Engineer: The target is a FAS1-like dehydratase domain-containing protein from Candidatus Lokiarchaeota, or one domain of it: MEPEEVKKNADFLVKNLAGKEVQGSATVNVRYKTLVGFAKVYGITDPKYVGPEEEGIIACHAFANNFTIKALYKLLLGMKLIQDGIERPFMLNVGKLLHGGQKYDWEGCVDVKPGDKLKIFAKWGKVWVVEKNMVLFAELFVSVKNQNSELVCKPTVIVAVRPGGY

The starting binder is a nanobody: QVQLQESGGGLVQAGGSLRLSCAASGTIDNISEMGWYRQAPGKEREFVAAINYFGFTDYADSVKGRFTISRDNAKNTVYLQMNSLKPEDTAVYYCAVIRLGFGRGELFEYWGQGTQVTVSS

A model of the two together, with the target as the first chain:
């Protein structure tokens, strides 16, 4: 991709993404064995997180790493944009996608339990480019709701895309 | 701090194969990408291949179809399988690791010491 095209795409994205919703949603089905297996990898022994299925358990907070990241990238890989009247994918080359990390906000959120069906929605926050290397950075504000439309987690994710990937 | 240990270089005849390895240690949580660059005598360092955290790959045009990058996340190790080697592939091959700084969007690059690959005619 030519430097002129990279610059054009960067300027468009910086100007037009912030505040927009990512179209669609992703779904994650929460299974008992997945929750317990995940908690045990973290060395958790509290029956609240690793007890028998019939006694009820909840997800440890670290489980959010599993559902947030997988679902968010599904949304981004399928995302389309209108640039100069032409539909294009957001992600031109997924090999140039970088993960920057995430933070979780649990305020006002209910616990995740086995059998839950989680829906994941995302909205763009700040979008910027580092002109030295033309790497595009973006915040994504994520909302995760259970089958009863109750919030279970509010992640904030940082992603980056190298030139040629946007 | 990330430390990189490369191995697998050497001398090989044209048409042969080599497998490079690079193990990362130190502060290795959130490694976003691992990859390979090379530098021939008198030339600038050039991109060869990269693989990101999710297993998606990127290749220089000159190596597509001949080289394959892979990673073992449990060992924090990246591999470069180099097949159908040509004299033009002769270079010092450098391992590179990229981490992103959370919250600030900073990009941190770490480089290995390099390993020599020599392809004889």
């Amino acid at each position: 991709m030519e430097p002129e095209e990279v610059k054009k795409n960067a300027d468009f994205l910086v100007k037009n993404l912030a505040g927009k919703e990512v179209q669609g949603s992703a779904t994650v089905n929460v299974r008992y064995k997945t929750l317990v297996g995940f908690a045990k990898v973290y060395g958790i022994t509290d029956p609240k997180y690793v007890g028998p299925e019939e006694e009820g358990i909840i997800a440890c907070h670290a489980f959010a790493n599993n559902f947030t990241i997988k679902a968010l990238y599904k949304l981004l890989l399928g995302m389309k944009l209108i640039q100069d009247g032409i539909e294009r994918p957001f992600m031109l080359n997924v090999g140039k996608l970088l993960h920057g990390g995430q933070k979780y906000d649990w305020e006002g959120c209910v616990d995740v339990k086995p059998g839950d069906k989680l829906k994941i929605f995302a909205k763009w926050g700040k979008v910027w480019v580092v002109e030295k290397n033309m790497v595009l950075f973006a915040e994504l504000f994520v909302s995760v709701k259970n089958q009863n439309s109750e919030l279970v987690c509010k992640p904030t994710v940082i992603v980056a895309v190298r030139p040629g990937g946007y | 701090q990330v430390q990189l240990q490369e191995s697998g270089g050497g001398l090989v005849q044209a048409g042969g194969s080599l497998r490079l390895s690079c193990a990362a240690s130190g502060t290795i949580d959130n490694i976003s990408e691992m990859g390979w660059y090379r530098q021939a005598p008198g030339k600038e360092r050039e991109f060869v291949a990269a693989i990101n955290y999710f297993g998606f790959t990127d290749y220089a045009d000159s190596v597509k179809g001949r080289f394959t990058i892979s990673r073992d996340n449990a060992k924090n190790t990246v591999y470069l399988q180099m097949n159908s080697l040509k004299p033009e592939d002769t270079a010092v091959y450098y391992c590179a690791v990229i981490r992103l700084g959370f919250g600030r969007g900073e990009l941190f690059e770490y480089w290995g010491q390099g390993t020599q690959v020599t392809v004889s005619s």

Where do they meet?

Analyst: Along target residues V94 to K103, flanked by helix residues I69 and Y73, strand residues V135, F137 and I158, and loop residue R162. Numbering is sequential along each chain, with no antibody scheme. Every structure and every verdict on binding here is computed, not measured.

Engineer: The first step changes the binder's CDR2 with N52H and F56L. N52 hydrogen-bonds to the backbone of target V94 and L97, and F56 rests on V94. Does this enhance binding?

Analyst: No, it reduces predicted binding, so the starting design remains our template, the best so far. No reliable pose emerges. Histidine may not reproduce asparagine's hydrogen bonds, but either change could be responsible.

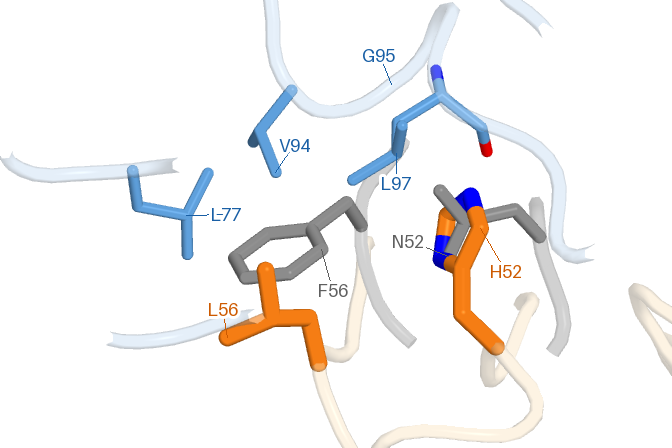
N52H and F56L near target V94 and L97, with old side chains gray, new ones orange and target residues blue. Throughout, dashed lines are the polar contacts of just the one model drawn; a bond that most other predictions lack is treated as absent in the text.

Engineer: A50 in CDR2 has no stable target contact. A50V: keep or toss?

Analyst: Toss; predicted binding worsens, and the pose is uncertain. Contacts don't explain this, though a branched side chain might crowd its neighbors.

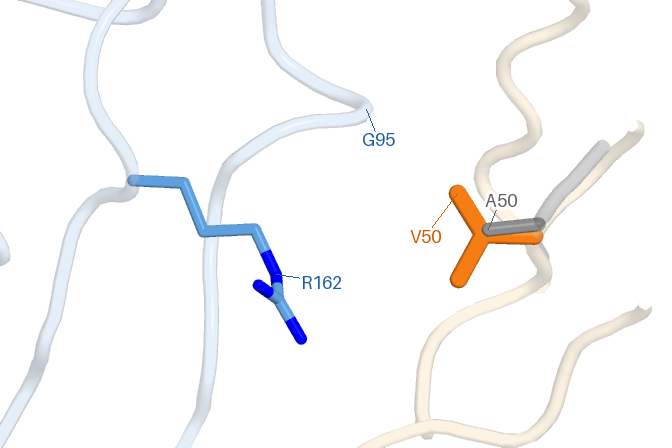
A50V near target G95 and R162.

Engineer: F102 in CDR3 lies against target G101, Q102, K103 and I158. Your best estimate for F102R?

Analyst: It roughly preserves binding, by this estimate, and the template stays. Arginine finds no lasting contact, so the ring's packing appears dispensable here.

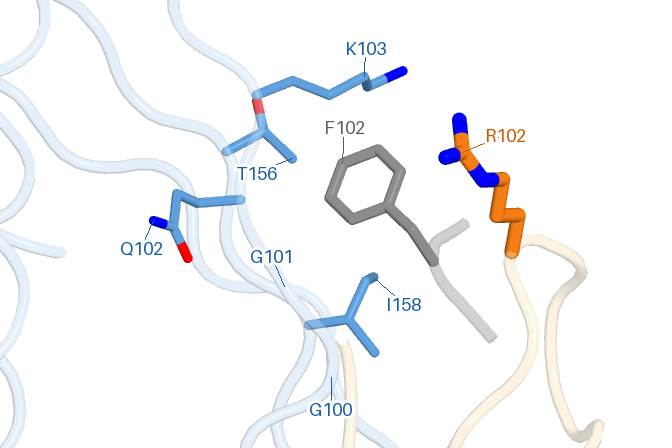
F102R near target G101, Q102, K103 and I158.

Engineer: What happens with F102V plus L107G, which removes a CDR3 leucine touching target V135?

Analyst: Binding probably deteriorates sharply, and the model can't settle on a pose. Since F102 is replaceable by arginine, I suspect the lost leucine, but this step doesn't separate them.

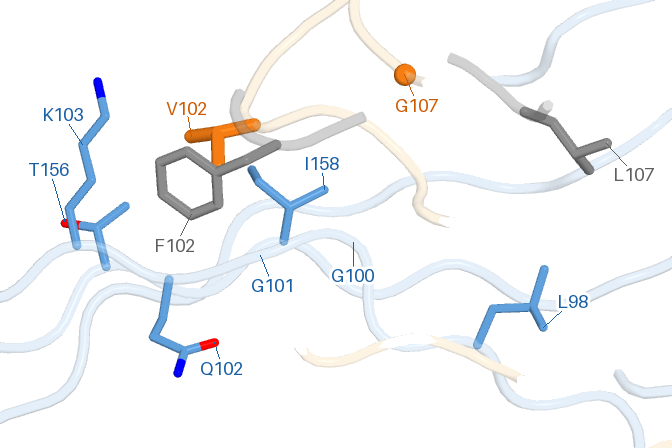
F102V and L107G near target L98, Q102, K103 and I158.

Engineer: S32 in CDR1 touches target L98 and hydrogen-bonds to the H99 backbone; F56 covers V94. S32N with F56V?

Analyst: Decline, as predicted, with no dependable placement. Asparagine may be too bulky, or valine too short to cover V94.

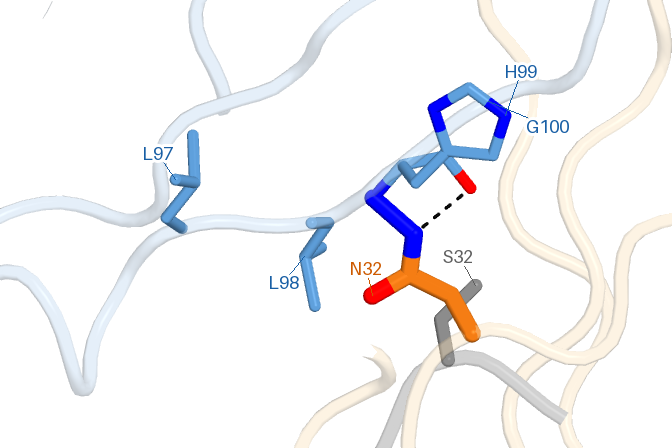
S32N near target L98 and H99.

Engineer: Is F56W, a larger ring at that V94 contact, an upgrade or a downgrade?

Analyst: Neither; a predicted sideways move, so F56 stays. Tryptophan keeps V94 and reaches target L77 and L97. This nonpolar patch seems to accommodate extra area without rewarding it.

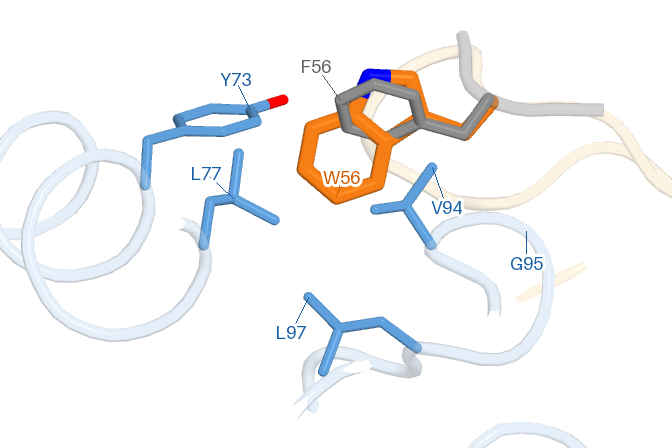
F56W near target L77, V94 and L97.

Engineer: In CDR3, I98 grazes target L98, and R104 grazes target W128. Does I98V with R104L enhance binding?

Analyst: Yes, it enhances predicted binding, and both enter the template. V98 just brushes target R162, while L104 has no consistent partner. The contacts explain little, and neither change can claim the credit alone.

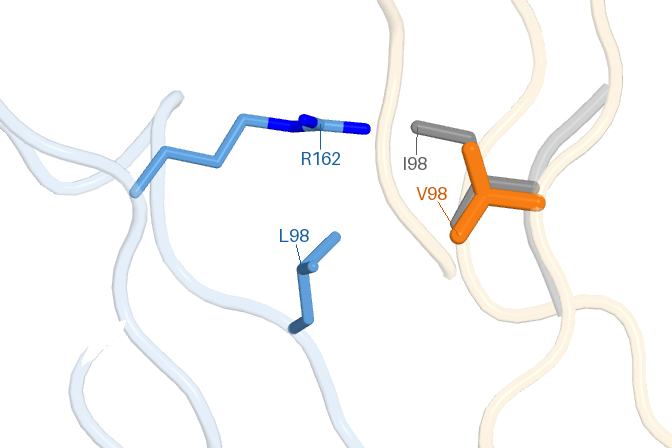
I98V near target L98 and R162.

Engineer: N52T and F102H alter the asparagine bonded to target V94 and L97 and the ring lying along G101 to K103. Keep or toss?

Analyst: Toss; predicted binding worsens greatly, with no trustworthy pose. Threonine may be too short for those backbone bonds. Both N52 replacements fare poorly, though each has a companion change.

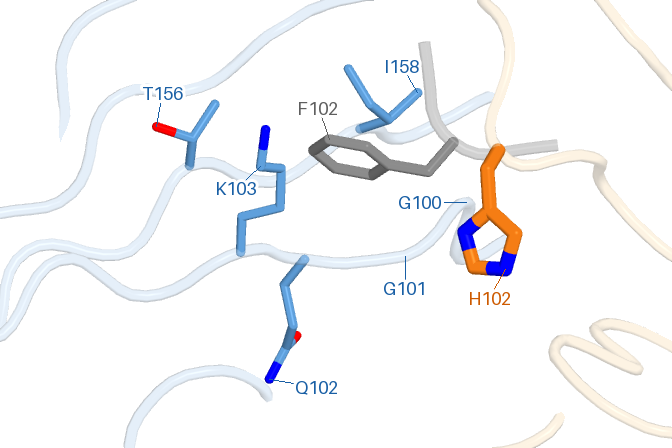
F102H near target G101, Q102, K103 and I158.

Engineer: F102G removes that ring, and E106G removes a CDR3 glutamate that skims target F137. What's your estimate?

Analyst: The pair weakens binding, by this estimate. G102 has no firm contact, and G106 still skims F137. Added glycines may make the loop costlier to order.

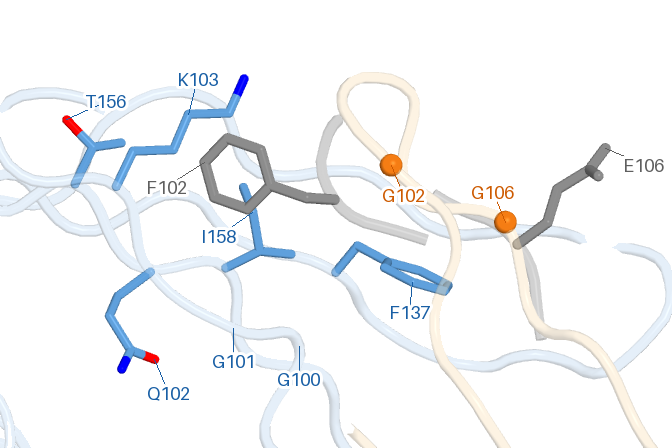
F102G and E106G near target Q102, K103, F137 and I158.

Engineer: S32 touches target L98 and bonds to the H99 backbone, while F108 in CDR3 has no regular contact. What happens with S32A and F108Y?

Analyst: Binding probably improves, and both join the template. A32 keeps L98 without the hydrogen bond, Y108 still has no regular contact, and binder F102 leaves target G101. Alanine may suit its nonpolar neighbor, but the gain belongs to the pair.

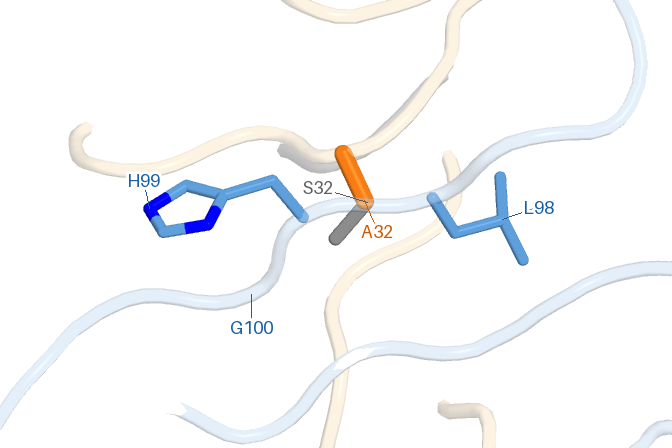
S32A near target L98 and H99.

Engineer: E33 in CDR1 touches target L98 and forms a salt bridge with R162. F102 now meets Q102, K103, T156 and I158. A verdict on E33V with F102A?

Analyst: Decline, predicted to be steep. The pose becomes unreliable. Valine cannot pair with R162's charge, a plausible cause, though F102A may contribute.

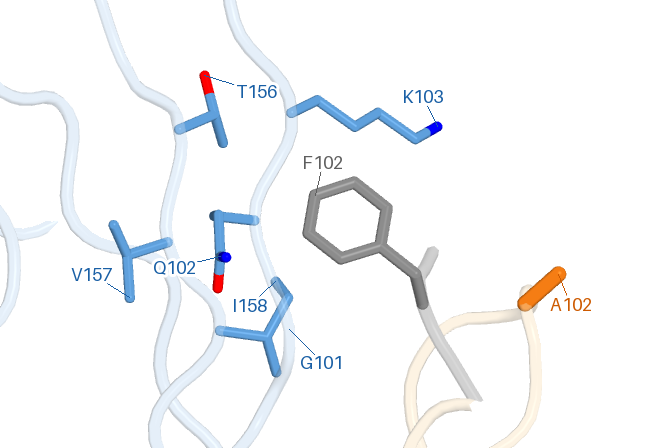
F102A near target Q102, K103, T156 and I158.

Engineer: T57 in CDR2 lightly touches target G95, and L107 now sits on target F137. T57A with L107G: upgrade or downgrade?

Analyst: A large predicted downgrade. A57 still brushes G95, but G107 loses its hold, and binder L100 slips off target H99 and A160. Binder G101 gains a backbone hydrogen bond to target G100, and E106 reaches target V130, evidently without compensating. L107 may help position the loop.

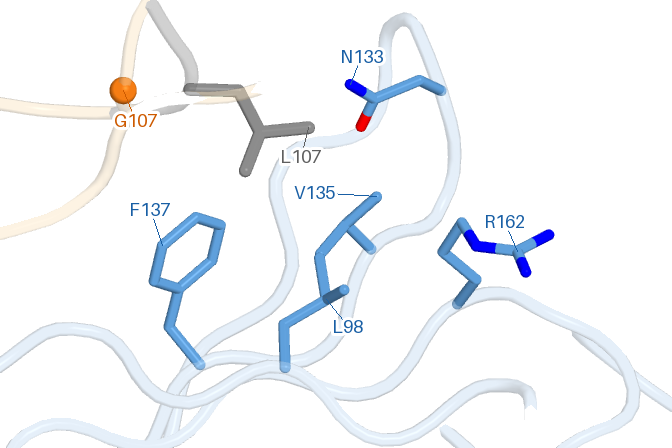
L107G near target V135, F137 and R162.

Engineer: F102G removes the ring beside target K103 and I158. G105L adds a side chain where CDR3 grazes target W128, V130 and F137. Do they enhance binding?

Analyst: No, predicted binding drops heavily. L105 settles against W128, but G102 has no stable contact, and binder L100 loses target L98, H99 and A160. The new contact may come at the cost of displacing the loop.

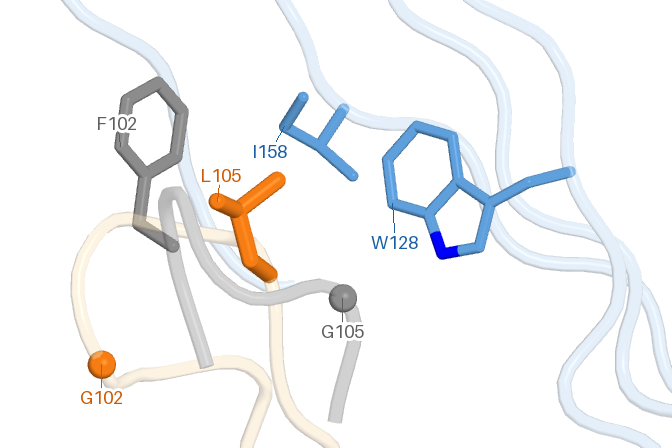
F102G and G105L near target W128 and I158, with the old binder laid onto the new pose.

Engineer: A32 touches target L98, and L100 in CDR3 nestles against target L98, H99, G100 and A160. A32Y with L100R: keep or toss?

Analyst: Toss; binding is predicted to be far worse, with no convincing pose. Tyrosine may not fit, and arginine would bring charge into a largely nonpolar spot. Either could suffice.

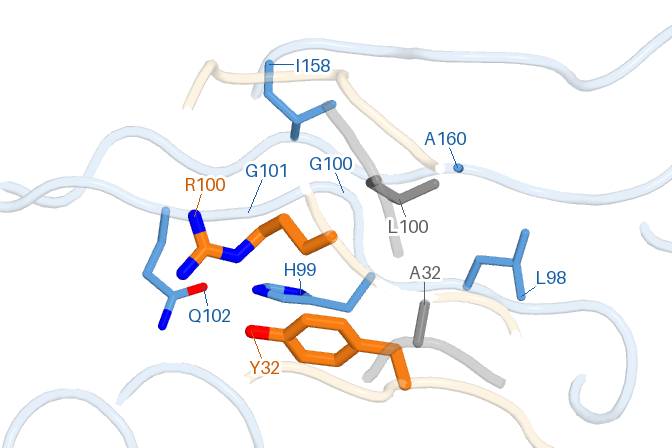
A32Y and L100R near target L98, H99, G100 and A160.

Engineer: F54 in CDR2 contacts target I69, Y73, L97 and H99, while F56 covers V94. Your estimate for F54H with F56L?

Analyst: They weaken binding greatly, by this estimate, leaving the pose unresolved. A more polar ring and a smaller side chain probably cover this hydrophobic surface less well, though their shares are unknown.

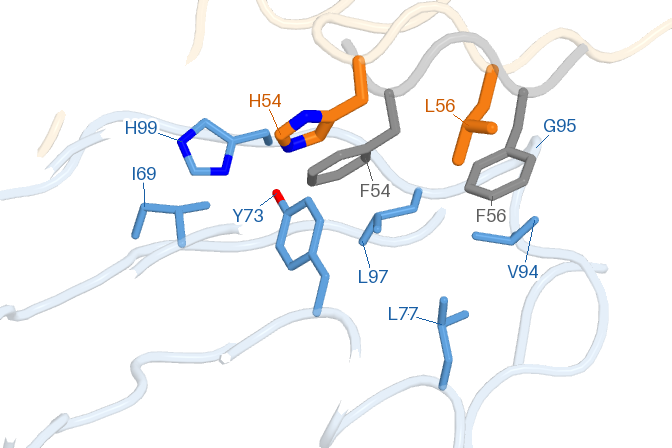
F54H and F56L near target I69, Y73, V94, L97 and H99.

Engineer: D58 in CDR2 lies against target G95 and K96, forming a salt bridge with the lysine. What happens with D58Q?

Analyst: Binding probably deteriorates severely. Glutamine touches G95 and hydrogen-bonds to its backbone, but the bridge is gone. Binder F102 regains target G101, while L107 loses target F137. As a lone change, this suggests a neutral hydrogen bond cannot replace the charge pair.

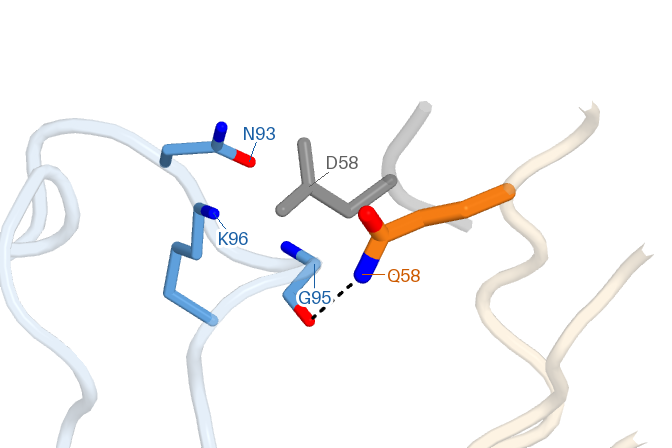
D58Q near target G95 and K96.

Engineer: L107 rests on target F137. L107E?

Analyst: Decline, and a large one in the prediction. Glutamate hydrogen-bonds to target N133 and bridges to R162, and binder F102 regains target G101. Yet the F137 contact goes, and binder L100 loses target H99 and A160, as in the T57A and L107G variant. Leucine's nonpolar bulk seems to support the loop better than new polar bonds do.

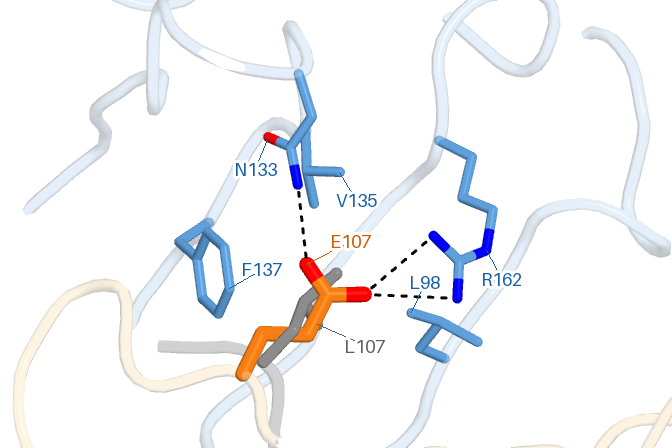
L107E near target N133, F137 and R162.

Engineer: Y53 in CDR2 leans on target H99. Is Y53S an upgrade or a downgrade?

Analyst: A predicted upgrade, and the new template. Serine hydrogen-bonds to the H99 backbone, and binder F102 regains target G101. A small hydroxyl side chain can probably approach backbone that the bulky ring cannot.

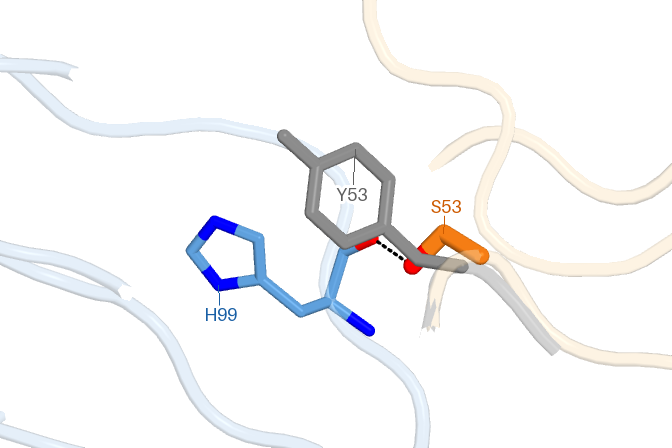
Y53S near target H99.

Engineer: Which design comes out best overall?

Analyst: That one, carrying S32A, Y53S, I98V, R104L and F108Y: QVQLQESGGGLVQAGGSLRLSCAASGTIDNIAEMGWYRQAPGKEREFVAAINSFGFTDYADSVKGRFTISRDNAKNTVYLQMNSLKPEDTAVYYCAVVRLGFGLGELYEYWGQGTQVTVSS

Its predicted binding is far better than the start's, and its interface is confidently modelled. Here L104 also lies against target K126, W128 and E139.

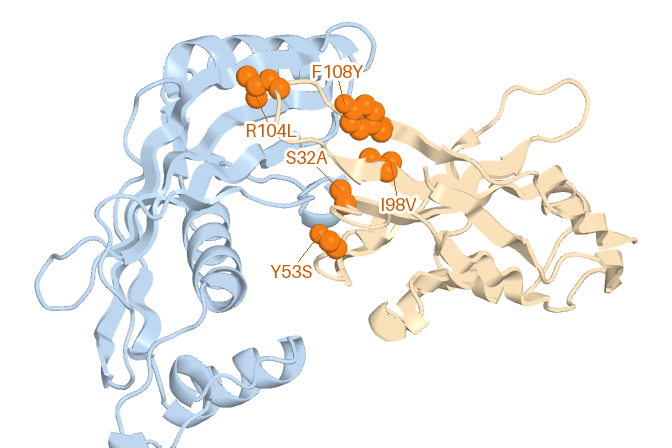
The final complex, target pale blue and binder pale orange, with side chains that differ from the start as orange spheres.

Engineer: So what does this target want from a binder?

Analyst: The predictions favor small polar side chains reaching its backbone: N52 at target V94 and L97, and S53 at H99. They favor acids facing its positive charges: D58 at K96 and, less certainly, E33 at R162. Hydrophobic packing comes from binder F54 on Y73 and L97, an aromatic at 56 on V94, L100 on L98 and A160, and L107 on F137. The evidence is cleanest for binder positions 53, 58 and 107, each changed alone.

They also favor keeping binder positions 32 and 50 small. Position 102 tolerates arginine, though every pair that shrinks it fares worse. Avoid neutralizing D58, putting an acid at 107, stripping CDR3 side chains down to glycine, and gaining new contacts at the expense of L100's packing.